User: The target is CRISPR-associated endoribonuclease Cas2 from Peptoniphilus.

Target sequence: MQKDFLIKAKEDIFYEEKHLILIIYDIVDNKRRNKFFKLLSGYMISVQKSCFESHLTESEFEKLAYRIPFYIDKEEDNVRCYKLSAHGKVYNFGSEKNDAIEDIVIF

Starting nanobody, numbered sequentially along the chain: QVQLQESGGGLVQAGGSLRLSCVASGRTDGEYLTVWFRQAPGKERKFVAAILGSRLYYAESVKGRFTISRDNAKNTVHLQMNSLKPEDTAVYYCHSVHVSTLRAYWGKGTQVTVSS

Reply: All structures and outcomes here are computed from models of the binding interface, not measured.

User: The first mutant has Leu102→Met and Arg103→Tyr in the binder's CDR3. Leu102 rests against target Ile24, Tyr25, Asp26 and Asn78, with a backbone hydrogen bond to Arg80, while Arg103 grazes target Arg80 and Lys97. What happens?

Reply: It is a better predicted binder and becomes the parent sequence. Met102 keeps those contacts and adds packing against target Val79 and Arg80, while Tyr103 lies against target Lys97. Flexible methionine may fit more closely, and losing a positive charge beside basic residues may help, but their contributions aren't separated.

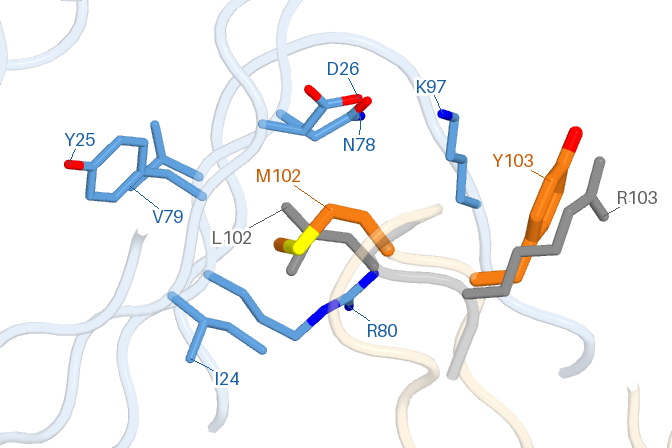
Leu102→Met and Arg103→Tyr near target Ile24, Val79, Arg80 and Lys97, with old side chains gray, new ones orange and target residues blue. Each close-up shows one of several predicted models, with close polar atoms joined by dashes; some don't hold up in repeat predictions, and the text doesn't count them.

User: What about Leu33→Phe in CDR1 with Ala104→Pro in CDR3? Leu33 touches target Leu22 and Tyr82, and Ala104 shares a backbone hydrogen bond with target Lys97.

Reply: The modelled interface deteriorates. Phe33 adds target Ile24 and Pro104 meets target Arg80, but the Lys97 bond disappears, as does binder Glu31's bond to target Gln48. The ring's bulk or proline's constrained backbone may shift the fit.

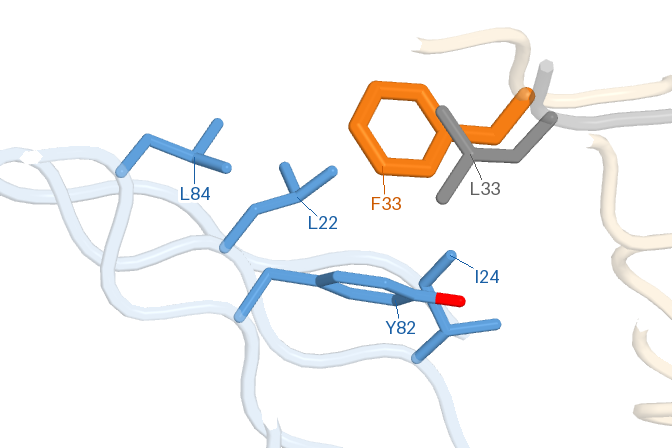
Leu33→Phe among target Leu22, Ile24 and Tyr82.

User: And Leu33→Tyr with Tyr105→Met? Leu33 sits on target Leu22 and Tyr82, while Tyr105 in CDR3 only brushes target Asp99.

Reply: This is predicted to impair binding severely. No reliable complex emerges, so there are no new contacts to read. Tyrosine may be too large and polar for leucine's hydrophobic spot.

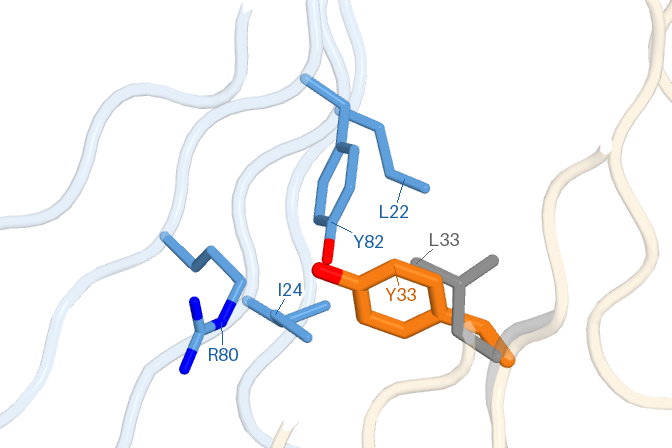
Leu33→Tyr overlaid on the parent's pose, near target Leu22 and Tyr82.

User: How about Tyr57→Ser in CDR2 with Tyr105→Arg? Tyr57 contacts target Leu20, Glu53 and Leu84 and hydrogen-bonds to Glu53. Tyr105 hardly reaches target Asp99.

Reply: The mutant is a far poorer predicted binder, with no convincing placement on the target. Serine is probably too short to replace the ring or reach Glu53, though the added charge may also matter.

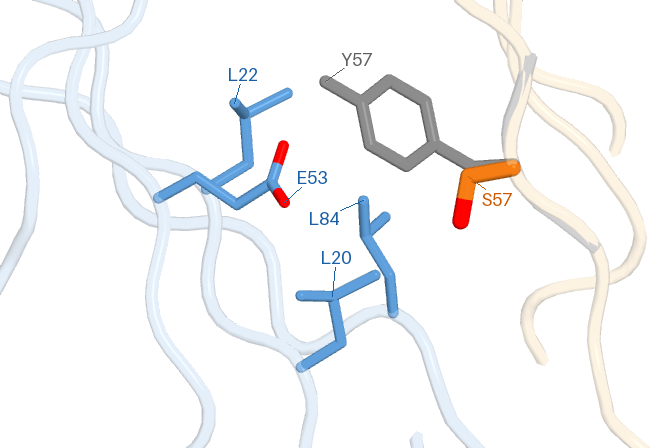
Tyr57→Ser overlaid on the parent's pose, near target Leu20, Glu53 and Leu84.

User: What do Tyr103→Arg and Ala104→Ser do? Both old residues contact target Lys97, Tyr103 by packing and Ala104 through its backbone.

Reply: The pair is computed to be unfavorable. Ser104 hydrogen-bonds to target Asn98, but Arg103 only skims that residue, and binder Thr101 loses its bond to target Lys97. Trading aromatic packing for a positive charge near lysine plausibly outweighs the new bonds.

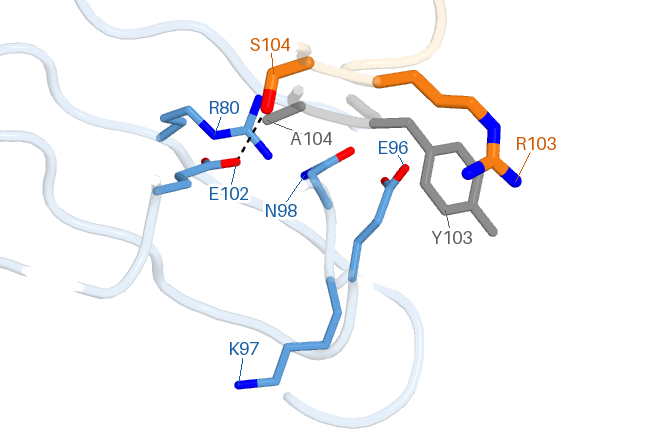
Tyr103→Arg and Ala104→Ser beside target Arg80, Lys97 and Asn98.

User: Consider His95→Met and Met102→Trp in CDR3. His95 packs against and hydrogen-bonds to target Tyr82. Met102 contacts target Ile24 through Asp26 and Asn78 through Arg80.

Reply: These changes are predicted to destabilize the complex greatly, leaving no dependable pose. Methionine cannot reproduce histidine's hydrogen bonding, and tryptophan may overfill its site. Either could be responsible.

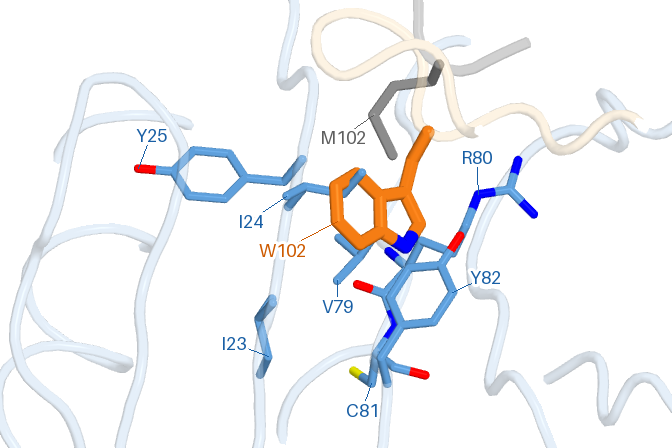
Met102→Trp overlaid on the parent's pose, near target Ile24, Val79 and Arg80.

User: What about Val97→Leu alone? This CDR3 valine touches target Ile24 and Arg80.

Reply: The modelled interface improves, and this becomes the parent sequence. Leu97 also reaches target Tyr82, and binder Leu33 and Val99 now meet target Ile24, although Met102 loses its backbone bond to target Arg80. The extra carbon probably fills out this hydrophobic cluster.

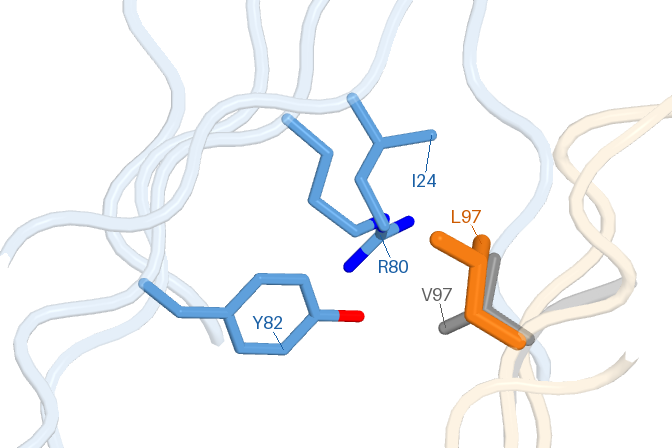
Val97→Leu beside target Ile24, Arg80 and Tyr82.

User: And His95→Ile, replacing the histidine that touches and hydrogen-bonds to target Tyr82?

Reply: It is computed to be strongly unfavorable, and the binder has no credible placement. As a lone change, it shows that the prediction depends on this position, probably because branched, nonpolar isoleucine offers neither a flat ring nor a side-chain hydrogen bond.

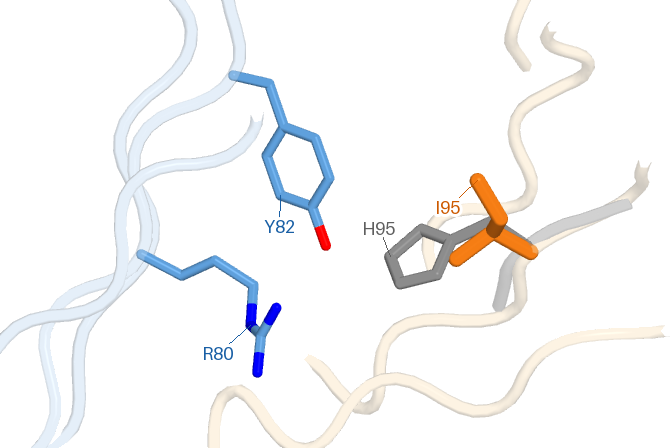
His95→Ile overlaid on the parent's pose, near target Arg80 and Tyr82.

User: How does Leu52→Phe in CDR2 fare with Leu97→Asp? Leu52 touches target Gln48, and Leu97 touches target Ile24, Arg80 and Tyr82.

Reply: The result is a much poorer predicted binder, without a trustworthy pose. Burying aspartate in the hydrophobic cluster is probably costly even with an arginine nearby, and phenylalanine may contribute too.

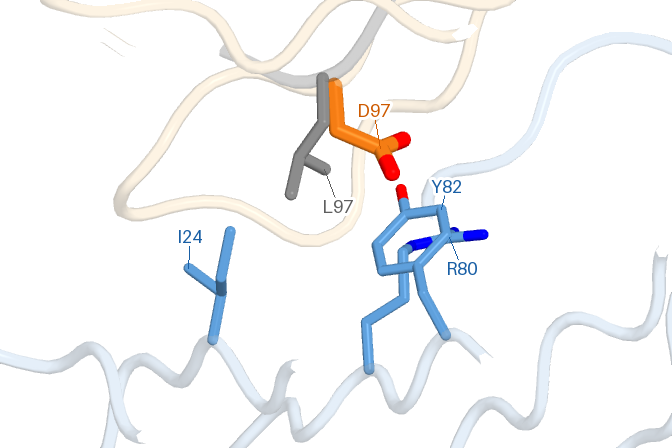
Leu97→Asp overlaid on the parent's pose, near target Ile24, Arg80 and Tyr82.

User: What about Val99→Ile and Tyr103→Trp in CDR3? The old residues contact target Ile24 and Lys97, respectively.

Reply: Predicted binding is essentially unchanged, so the parent sequence stays. Ile99 still touches Ile24, Trp103 adds target Asn98, and Met102 regains its bond to target Arg80. Both sites seem to tolerate more bulk, but the contacts don't explain the lack of gain.

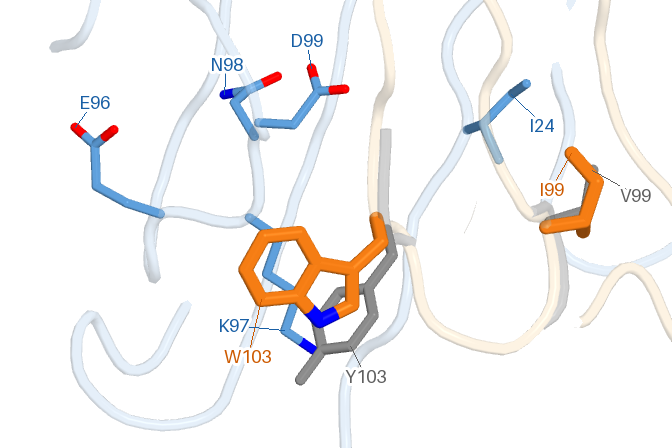
Val99→Ile and Tyr103→Trp near target Ile24, Lys97 and Asn98.

User: Take His98→Asn with Ala104→Ser, both in CDR3. His98 has no consistent target contact. Ala104 touches target Asn98 and shares backbone bonds with target Lys97 and Asp99.

Reply: The pair is predicted to improve binding and joins the parent sequence. Ser104 now hydrogen-bonds to target Arg80 and Asn98, while binder Asn98 finds no steady partner. Backbone bonds also form from binder Phe47 to target Ser85 and from Met102 to target Arg80. A small hydroxyl plausibly suits this polar spot, suggesting that Arg103 was the liability in the earlier serine mutant, though serine's effect isn't isolated.

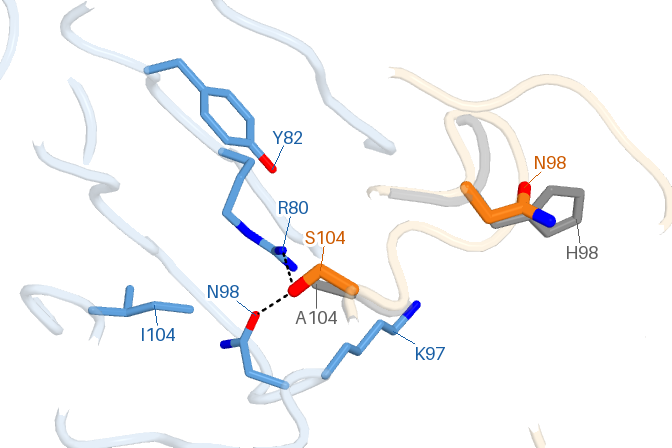
His98→Asn and Ala104→Ser, with target Arg80, Lys97 and Asn98.

User: What follows from Leu33→Tyr with Ser104→Lys? Leu33 contacts target Leu22, Ile24 and Tyr82, and Ser104 bonds to target Arg80 and Asn98.

Reply: The modelled interface deteriorates sharply, leaving no reliable arrangement. Both Tyr33 mutants share this fate, consistent with crowding, but lysine could also be repelled by target Arg80.

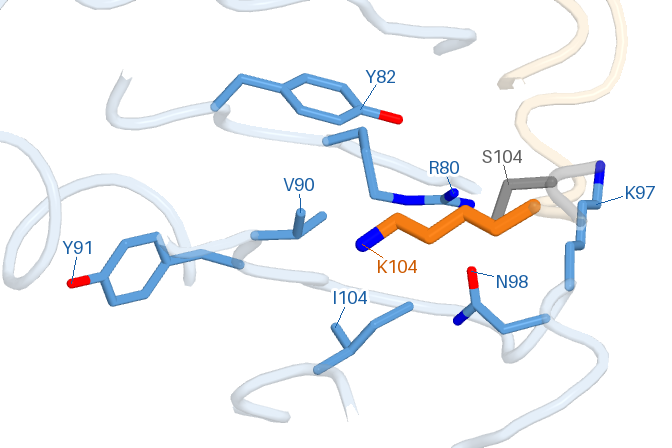
Ser104→Lys overlaid on the parent's pose, near target Arg80 and Asn98.

User: And Tyr57→His alone? The tyrosine lies against target Leu20, Leu22 and Glu53, hydrogen-bonding to the glutamate.

Reply: This is predicted to impair binding greatly, with no well-defined complex. Histidine is aromatic and polar, but probably too short to cover the leucines while reaching Glu53.

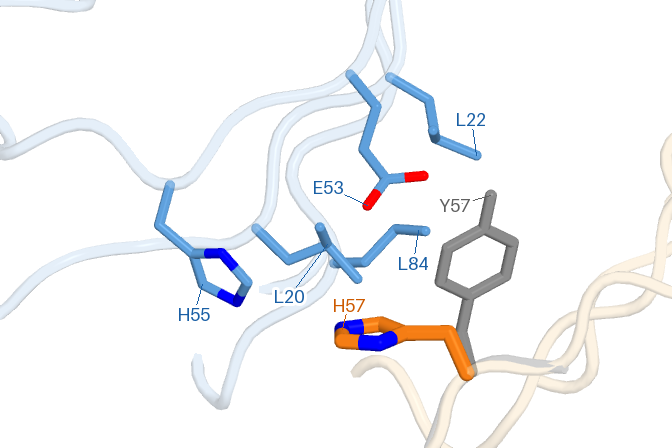
Tyr57→His overlaid on the parent's pose, near target Leu20, Leu22 and Glu53.

User: How about Ser100→Ala and Ser104→Asn in CDR3? Ser100 grazes target Asp26, and Ser104 bonds to target Arg80 and Asn98.

Reply: The mutant is a poorer predicted binder. Ala100 remains peripheral. Asn104 touches target Arg80 and bonds to the backbone of target Lys97, but serine's bonds are lost, along with Met102's bond to Arg80. The longer amide may fit this polar network less well.

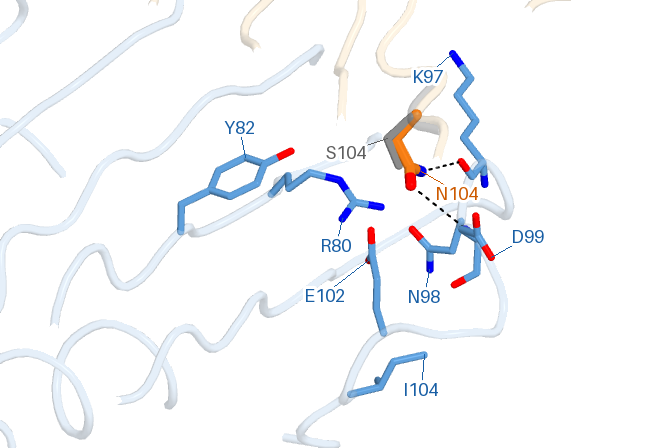
Ser104→Asn beside target Arg80, Lys97 and Asn98.

User: What about Leu33→Arg with Leu97→Met? Both leucines touch target Ile24 and Tyr82, with Leu33 also on target Leu22 and Leu97 on target Arg80.

Reply: The combination is computed to be highly unfavorable and yields no convincing pose. A charge inside the hydrophobic cluster is the likelier cause, although methionine isn't tested separately.

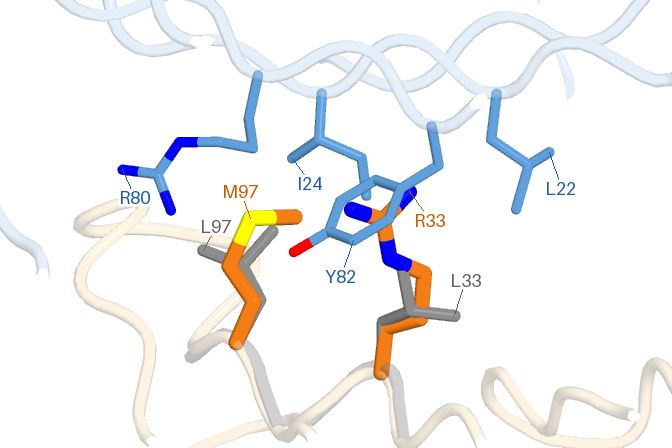
Leu33→Arg and Leu97→Met overlaid on the parent's pose, near target Leu22, Ile24, Arg80 and Tyr82.

User: And Thr101→Arg with Tyr103→Phe in CDR3? Thr101's backbone bonds to target Lys97, and Tyr103 rests against that lysine.

Reply: They are predicted to destabilize the complex. Both Lys97 contacts persist, while binder Phe47 loses its backbone bond to target Ser85. The local contacts offer no clear explanation.

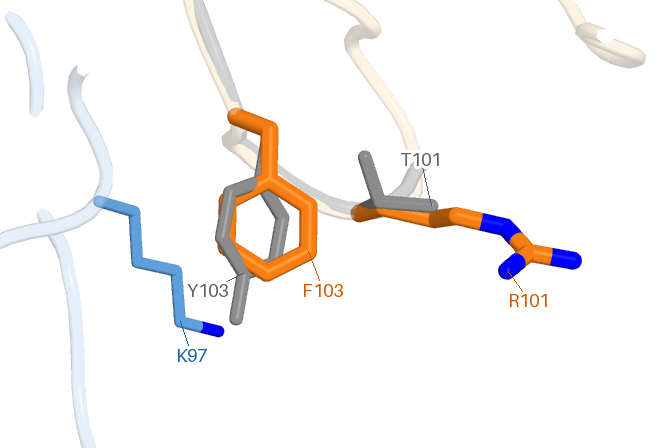
Thr101→Arg and Tyr103→Phe beside target Lys97.

User: What happens with Val35→Tyr in CDR1 and Ser104→Val? Val35 touches target Tyr82, and Ser104 bonds to target Arg80 and Asn98.

Reply: This is a far poorer predicted binder that cannot be placed reliably. The new tyrosine may crowd target Tyr82, and valine lacks serine's hydroxyl, so either change could hurt.

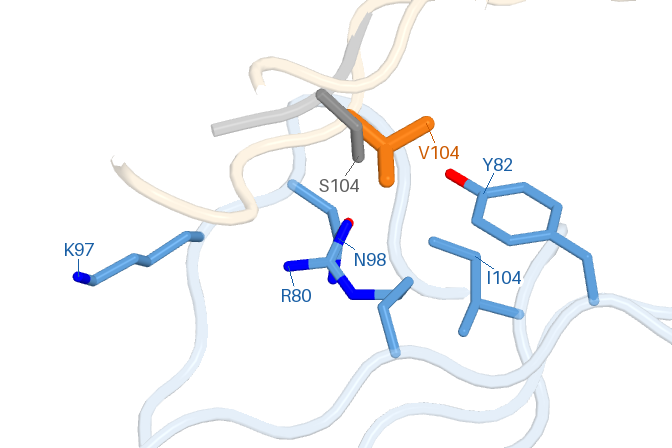
Ser104→Val overlaid on the parent's pose, near target Arg80 and Asn98.

User: How about Tyr57→Phe with Met102→Leu? Tyr57 contacts target Leu20 and Leu22 and bonds to Glu53. Met102 contacts target Ile24 through Asp26 and Asn78, with a backbone bond to Arg80.

Reply: The modelled interface deteriorates drastically, and no dependable pose remains. Leu102 is compatible with a complex in the starting design, so suspicion falls on losing the hydroxyl that bonds to Glu53, though this pair cannot prove it.

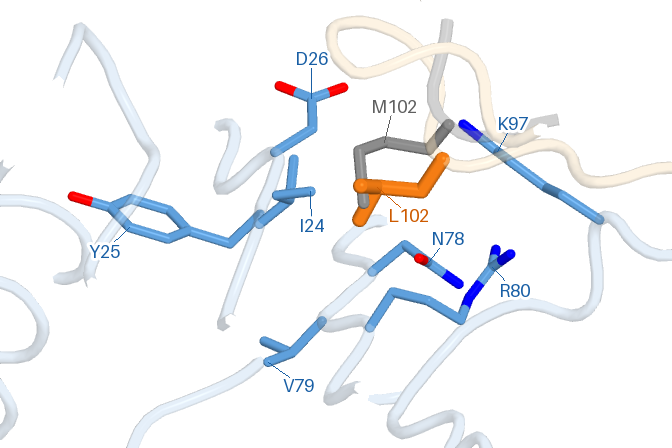
Met102→Leu overlaid on the parent's pose, near target Ile24, Asn78 and Arg80.

User: Which design is best overall, and what does this target want?

Reply: The best carries Val97→Leu, His98→Asn, Leu102→Met, Arg103→Tyr and Ala104→Ser, all in CDR3. It is a far better predicted binder than the start, with a confidently modelled interface.

Final sequence: QVQLQESGGGLVQAGGSLRLSCVASGRTDGEYLTVWFRQAPGKERKFVAAILGSRLYYAESVKGRFTISRDNAKNTVHLQMNSLKPEDTAVYYCHSLNVSTMYSYWGKGTQVTVSS

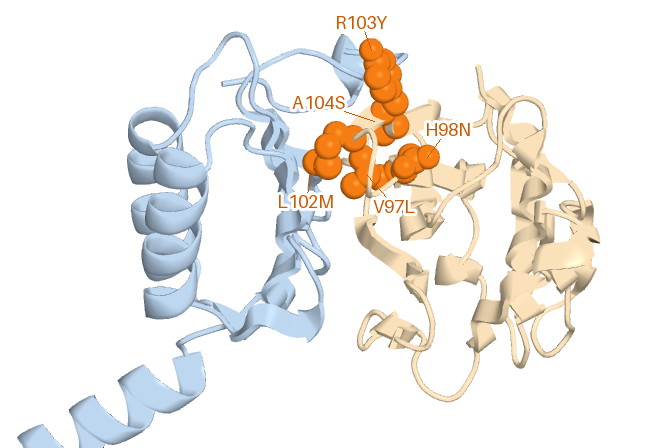
The whole final complex, with the target pale blue, the binder pale orange and side chains that differ from the start as orange spheres.

The predictions favor medium-sized hydrophobic side chains against the target's strands: binder Leu33 and Leu97 over target Ile24 and Tyr82, small Val35 alongside, and flexible Met102 by target Tyr25 and Asn78. They also favor keeping binder His95 and Tyr57, which combine packing with hydrogen bonds to target Tyr82 and Glu53, respectively. Further along CDR3, they favor tyrosine or tryptophan at 103 against target Lys97, and serine at 104 bonding to target Arg80 and Asn98.

The clearest things to avoid are isoleucine at binder position 95 and histidine at 57. Less certainly, since the evidence comes from paired changes, the predictions disfavor other replacements at those sites, aromatic rings at 33, 35 or 102, charges at 33 or 97, arginine at 103, and side chains larger than serine at 104.